Substitutions in a nanobody against thioredoxin domain-containing protein 17

The starting design is a nanobody (VHH) with this sequence: EVQLVESGGGLVQPGRSLTLSCAASGFSISNTIMGWYRQAPGKQRELVAAIRDGRPGFADSVKGRFTISRDNAKNSIYLQMNSLRPEDTALYYCAAFIQEGLGLKTYWGQGTQVTVSS

Its target is thioredoxin domain-containing protein 17: MVRRINVEGYEAVKKAIEENSNSNSLFVLFCGSKDDKGKSWCPDCVAAEPIIEEGLKIAPEDSVFIYCSVGDRTYWKDPNNEFRKDPNFKLTSVPTLVKWNTPRRLDDEQCKSAALVTMLFEE

A model of the two together, with the target as the first chain:
Amino acid sequence: MVRRINVEGYEAVKKAIEENSNSNSLFVLFCGSKDDKGKSWCPDCVAAEPIIEEGLKIAPEDSVFIYCSVGDRTYWKDPNNEFRKDPNFKLTSVPTLVKWNTPRRLDDEQCKSAALVTMLFEE
Amino acid sequence: EVQLVESGGGLVQPGRSLTLSCAASGFSISNTIMGWYRQAPGKQRELVAAIRDGRPGFADSVKGRFTISRDNAKNSIYLQMNSLRPEDTALYYCAAFIQEGLGLKTYWGQGTQVTVSS
Repeated sequence: MVRRINVEGYEAVKKAIEENSNSNSLFVLFCGSKDDKGKSWCPDCVAAEPIIEEGLKIAPEDSVFIYCSVGDRTYWKDPNNEFRKDPNFKLTSVPTLVKWNTPRRLDDEQCKSAALVTMLFEE
Repeated sequence: EVQLVESGGGLVQPGRSLTLSCAASGFSISNTIMGWYRQAPGKQRELVAAIRDGRPGFADSVKGRFTISRDNAKNSIYLQMNSLRPEDTALYYCAAFIQEGLGLKTYWGQGTQVTVSS
């Protein structure tokens, strides 16, 4: 079964990644923060979430999946935000889905393709 | 330098078949996610099929009609399109998703036109 972790912000995701660094498969999804109705301000994140949920069904059983809310739209649009600046993240879009400790990641357009999401979780 | 060259497009009648080819150079396709996109006039480009390590994936609109394959010796991928319909009319692009730094960069061919009409 996939262990799920929800975090908000740059410091929280760094801590969650560090605490789970010994997992065989660690996946991180970066999305725009959700409003009080649970909906992300980012339309691409809303579109990608059900696709990623379906793809998680084929992830290895001992996988860890971290859902990271990066911040509100104003924070995300700041080109100097921590997610864009940190070389370990270097985000350019949300959603971004990463298999941690591998070079594999999917950008916002790629996260909306079930074929690519499935391929990311299989390996 | 990465290059993708599509061929095999043309005008075909509905219900017929067509095979598209994409020859890749500048990288090996064997460890690369390769795919086919299409763009019909006035529509957004959509992923039709992708392949990695012999495992294919398809858009719902083409499942059961299209297949994708690769030939590592020729560094090429193929899209077999069966039971073609007028709505399959589009410019078809070969794509490679190559790891560059963090993430996959998409490389595109110039496209090959497929027109399905009576």

All structures and binding effects here are computed, not measured. Numbering runs sequentially along each chain rather than by an antibody scheme, and residues belong to the binder unless marked as the target's.

In the starting model, I33, A50 and R52 rest against target M119, while L47 and F97 cover target L116, both helical residues. R52 and R55 form salt bridges with target E123 and E122, respectively. CDR3 follows the target loop around P103 and R105 and hydrogen-bonds to target P103 and Q110. Each round alters the working design, the best one so far.

1. I51L changes a CDR2 residue that only grazes target M119. Introducing it is predicted to lower binding, so the starting design stays. The variant has no reliable pose, leaving no contacts to explain the loss.

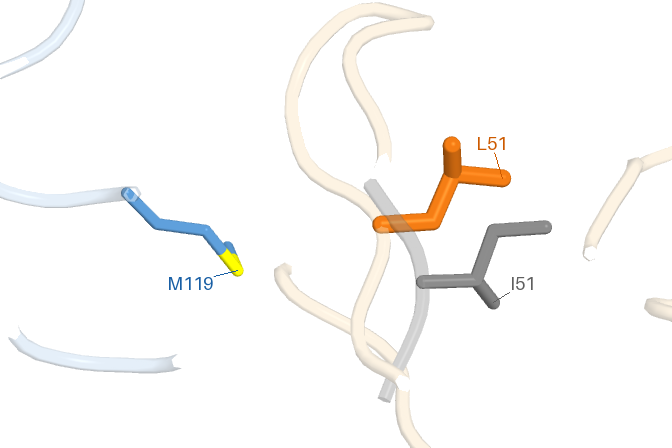
I51L near target M119, with the old side chain gray, the new one orange and target residues blue. Each close-up shows one of several predicted models, with close polar atoms joined by dashes; some don't hold up in repeat predictions, and the text doesn't count them.

2. N31G alters a CDR1 residue with no stable target contact, and F97L alters the CDR3 residue lying on target L116. The predicted outcome is a large gain of affinity, and both enter the working design. G31 makes no stable contact either, L97 still meets target L116, and L102 now reaches target P103. The smaller leucine may fit better, but this round cannot divide the credit.

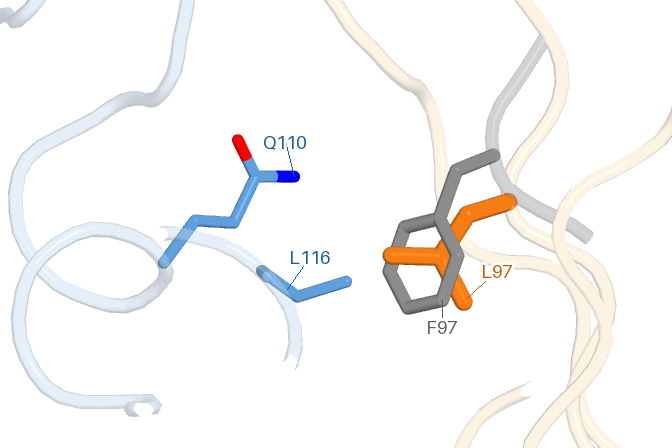
F97L with target Q110 and L116.

3. L104Q replaces a CDR3 residue whose backbone hydrogen-bonds to target Q110. The computed binding verdict is strongly unfavorable, and L104 stays. No dependable pose emerges. Glutamine could make the same backbone bond, so the leucine side chain may help shape the loop.

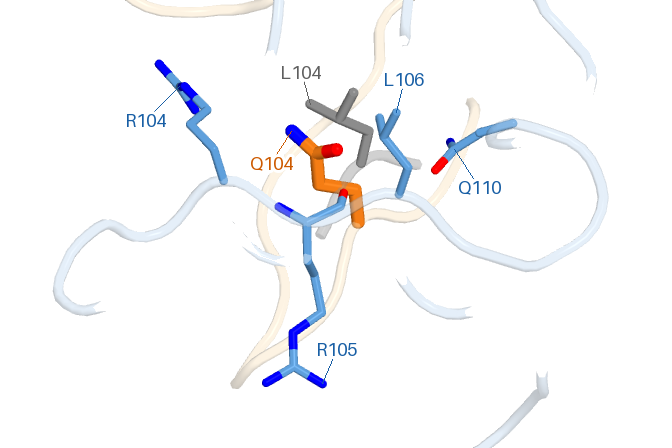
L104Q with target R104, R105, L106 and Q110.

4. G57Y adds a ring in CDR2, where glycine brushes target A115 and M119. Introducing it is expected to lower binding, so G57 stays. Tyrosine lies against target A115, T118, M119 and E122 and hydrogen-bonds to the last, but L102 loses target P103. The added contacts may come at the expense of CDR3's fit.

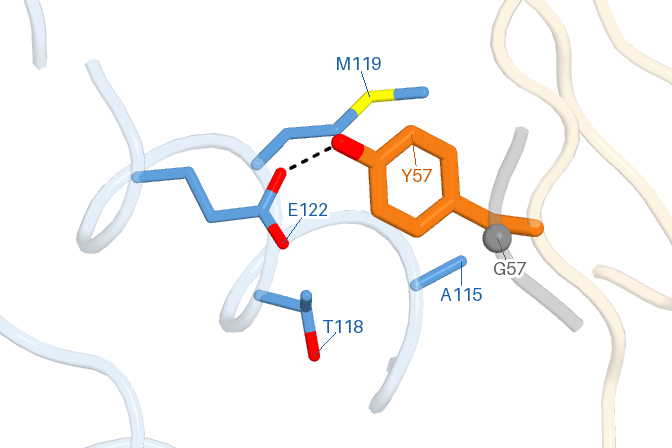
G57Y with target A115, T118, M119 and E122.

5. R52K and G57W pair another ring at 57 with a change to the CDR2 arginine, which bridges to target E123 near the like charge of target R104. The prediction is a loss of affinity, and neither is kept. K52 retains the bridge but not the packing, and W57 meets target A114 and A115. I33 gains target L116, while framework L47 leaves target S113 and L116. Bulk at 57 may shift the binder, though lysine could also contribute.

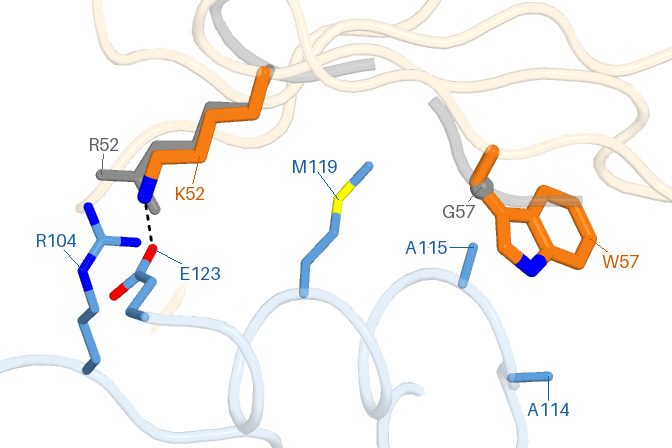
R52K and G57W with target R104, A114, A115, M119 and E123.

6. G101M replaces a CDR3 glycine that skims target P103. The modelled binding verdict is unfavorable, so G101 stays. Methionine adds no real contact, and L102 loses target P103, suggesting that the loop benefits from glycine's flexibility.

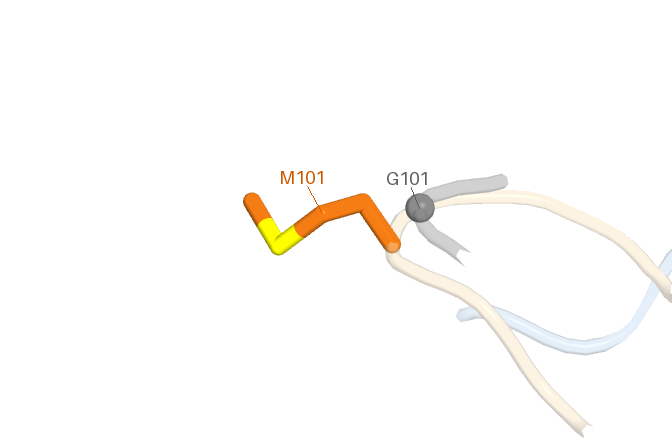
G101M, with no target residue close enough to draw.

7. T32N changes a CDR1 residue with no lasting target contact. Introducing it is predicted to raise binding, and it joins the working design. N32 also lacks a stable contact, but neighboring I33 gains target L116 and L102 gains target K90. The benefit is probably indirect, through loop positioning.

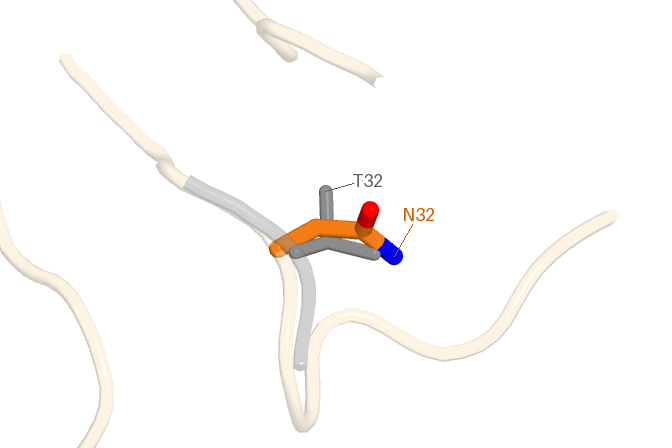
T32N, with no target residue close enough to draw.

8. L97F restores phenylalanine where leucine rests on target L116. The predicted outcome is a loss of affinity, so L97 stays. The ring still meets target L116, and T106 gains a hydrogen bond to target Q110, but L102 loses target K90. This isolates position 97, where leucine seems the better fit; the contribution of N31G remains unknown.

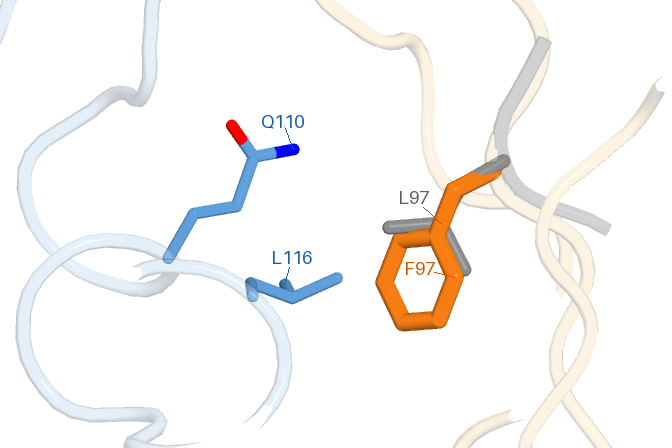
L97F with target Q110 and L116.

9. G101Y and G103Q replace two CDR3 glycines, the first grazing target P103 and the second sharing a backbone hydrogen bond with it. The computed binding verdict is strongly unfavorable, and both glycines stay. Neither new residue holds a target contact, and L102 loses target P103, although L104 now rests on target Q110. One or both side chains probably distort the loop.

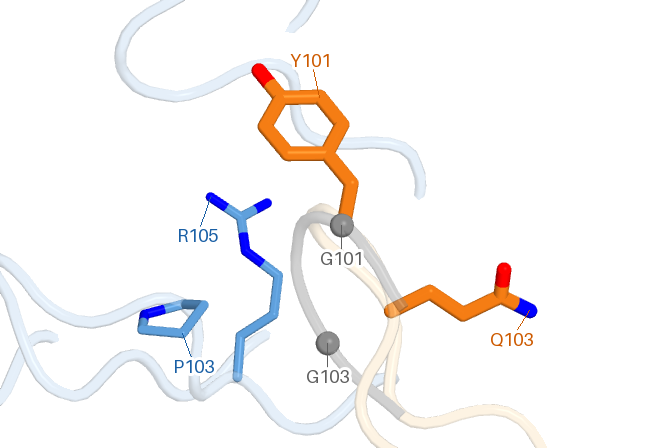
G101Y and G103Q with target P103 and R105.

10. R55G removes the CDR2 arginine paired with target E122, and L102P replaces the CDR3 leucine touching target K90, P103 and R105. Introducing them is expected to lower binding sharply, so neither is kept. G55 merely brushes target M119, and P102 retains only target R105. R52 picks up target E122 and moves away from target R104, apparently too little to offset the lost bridge, the lost packing or both.

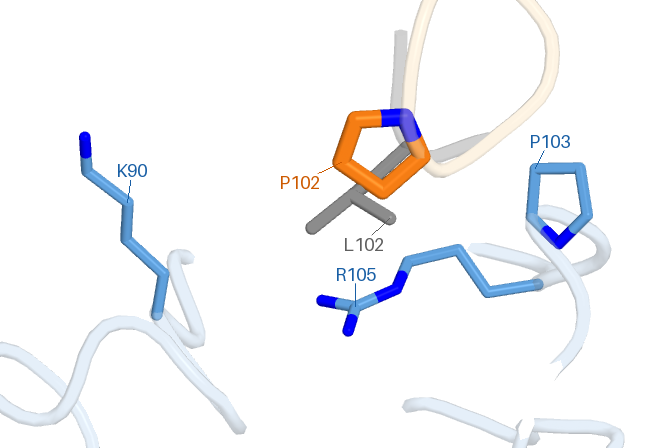
L102P with target K90, P103 and R105.

11. I51F enlarges the isoleucine that skims target M119. The prediction is a loss of affinity, and I51 stays. The ring makes only the same faint contact, while L102 loses target K90. Since leucine also fares worse, isoleucine's particular branching may support CDR2.

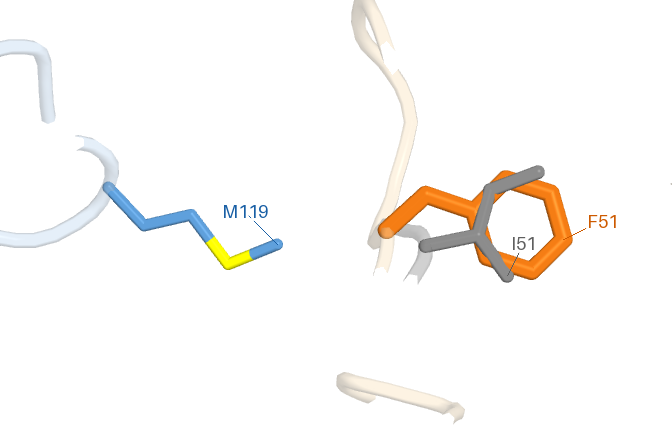
I51F with target M119.

12. G101I puts a branched side chain on the residue grazing target P103. The modelled binding verdict is unfavorable, so glycine stays. Like methionine, isoleucine hardly reaches target P103, and L102 loses that contact, though A50 gains target M119. Reduced backbone freedom is again a plausible cause.

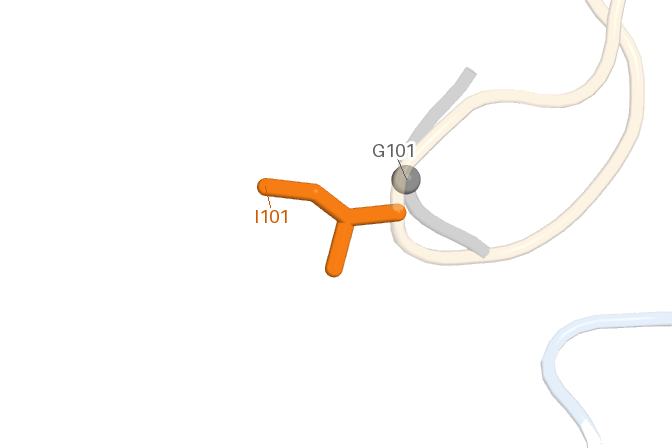
G101I, with no target residue close enough to draw.

13. R52Y replaces the partner of target E123, and Q99I replaces a CDR3 glutamine that lies on target P103 and hydrogen-bonds to its backbone. Introducing both is predicted to lower binding greatly, and neither is kept. Y52 hydrogen-bonds to target R104 and, with A50, meets target M119, which I33 leaves. I99 still touches target P103, but L102 does not. The salt bridge and the hydrogen bonds from positions 99 and 103 are gone, a likely cost that cannot be assigned to either substitution alone.

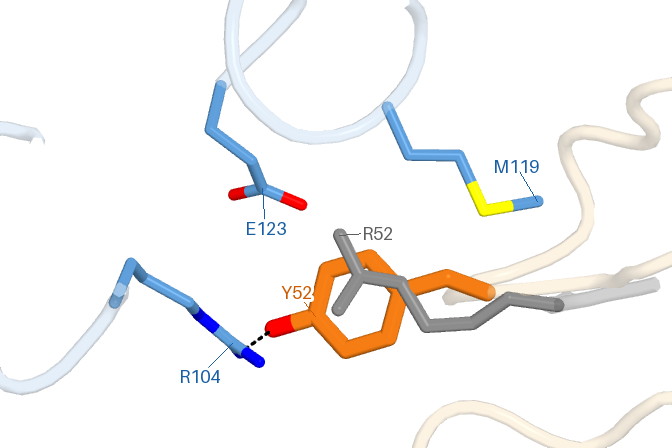
R52Y with target R104, M119 and E123.

14. F58W enlarges a CDR2 ring that brushes target A115, and G103A adds a methyl group to the glycine bonded to target P103. The predicted outcome is a large loss of affinity, so both are dropped. W58 settles on target A115, but A103 loses the bond and L47 leaves target S113. L102 trades target P103 for a backbone hydrogen bond to target R105. The resemblance to round 9 suggests G103A as a cause without isolating it.

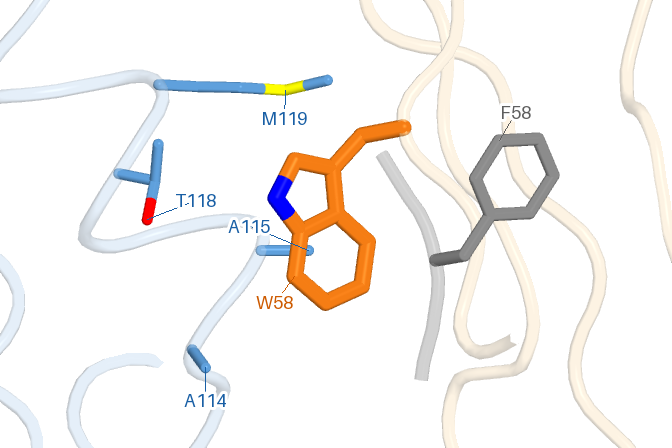
F58W with target A114, A115, T118 and M119, the old binder laid onto the new pose.

15. R55Y exchanges the arginine bridging to target E122 for a neutral ring. The computed binding verdict is strongly unfavorable, and R55 stays. Tyrosine only skims target M119, and L102 loses target K90. This single substitution suggests that the charge pair matters, consistent with round 10.

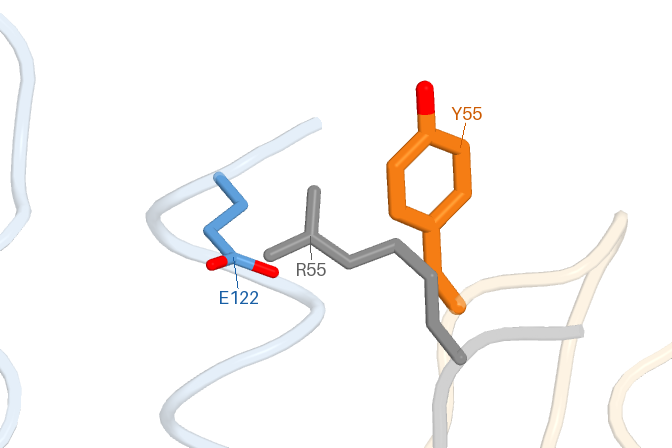
R55Y with target E122.

16. G103R changes only the glycine whose backbone bonds to target P103. Introducing it is expected to lower binding sharply, so G103 stays. Arginine finds no stable contact, and L102 also loses target P103. All three replacements tried here lose the bond, suggesting that this close approach requires glycine's size or backbone angles.

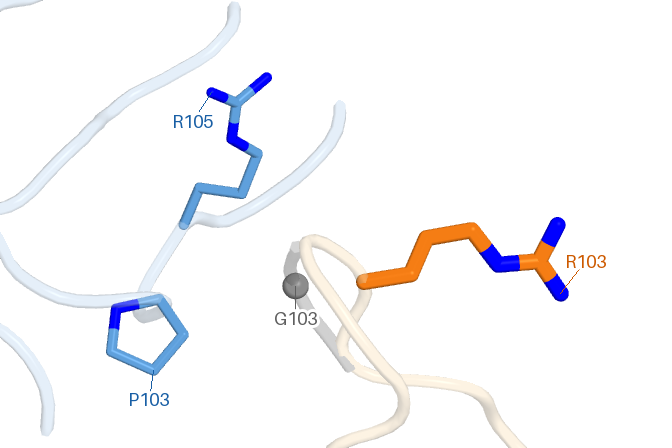
G103R with target P103 and R105.

The best design overall carries N31G, T32N and F97L. It is predicted to bind far better than the start, with moderate confidence in the modelled interface.

Its sequence is: EVQLVESGGGLVQPGRSLTLSCAASGFSISGNIMGWYRQAPGKQRELVAAIRDGRPGFADSVKGRFTISRDNAKNSIYLQMNSLRPEDTALYYCAALIQEGLGLKTYWGQGTQVTVSS

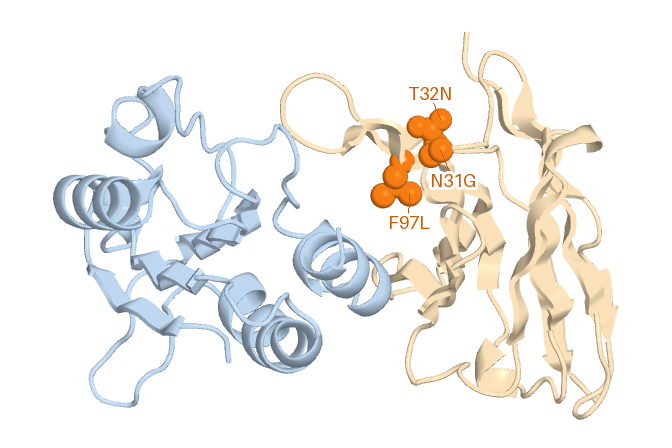
The whole final complex, with the target pale blue, the binder pale orange and side chains that differ from the start as orange spheres.

The predictions favor a binder that engages three neighboring parts of this target. Over target L116 and M119, they favor aliphatic packing from I33, L47 and L97, with leucine preferred to phenylalanine at 97 and asparagine to threonine at nearby 32. Opposite target E122 and E123, they favor arginines at 55 and 52, with cleaner evidence for 55. Along target P103, R105 and Q110, they favor a closely fitted CDR3: glycines at 101 and especially 103, leucine at 104 and, judging from paired substitutions only, a hydrogen-bonding Q99 and a nonpolar L102.

They disfavor side chains on those two glycines, large rings at 57, leucine or phenylalanine at 51, and losing the charge at 55. Extra contacts elsewhere bring no net predicted benefit in any variant where L102 loses its hold on target P103 or K90.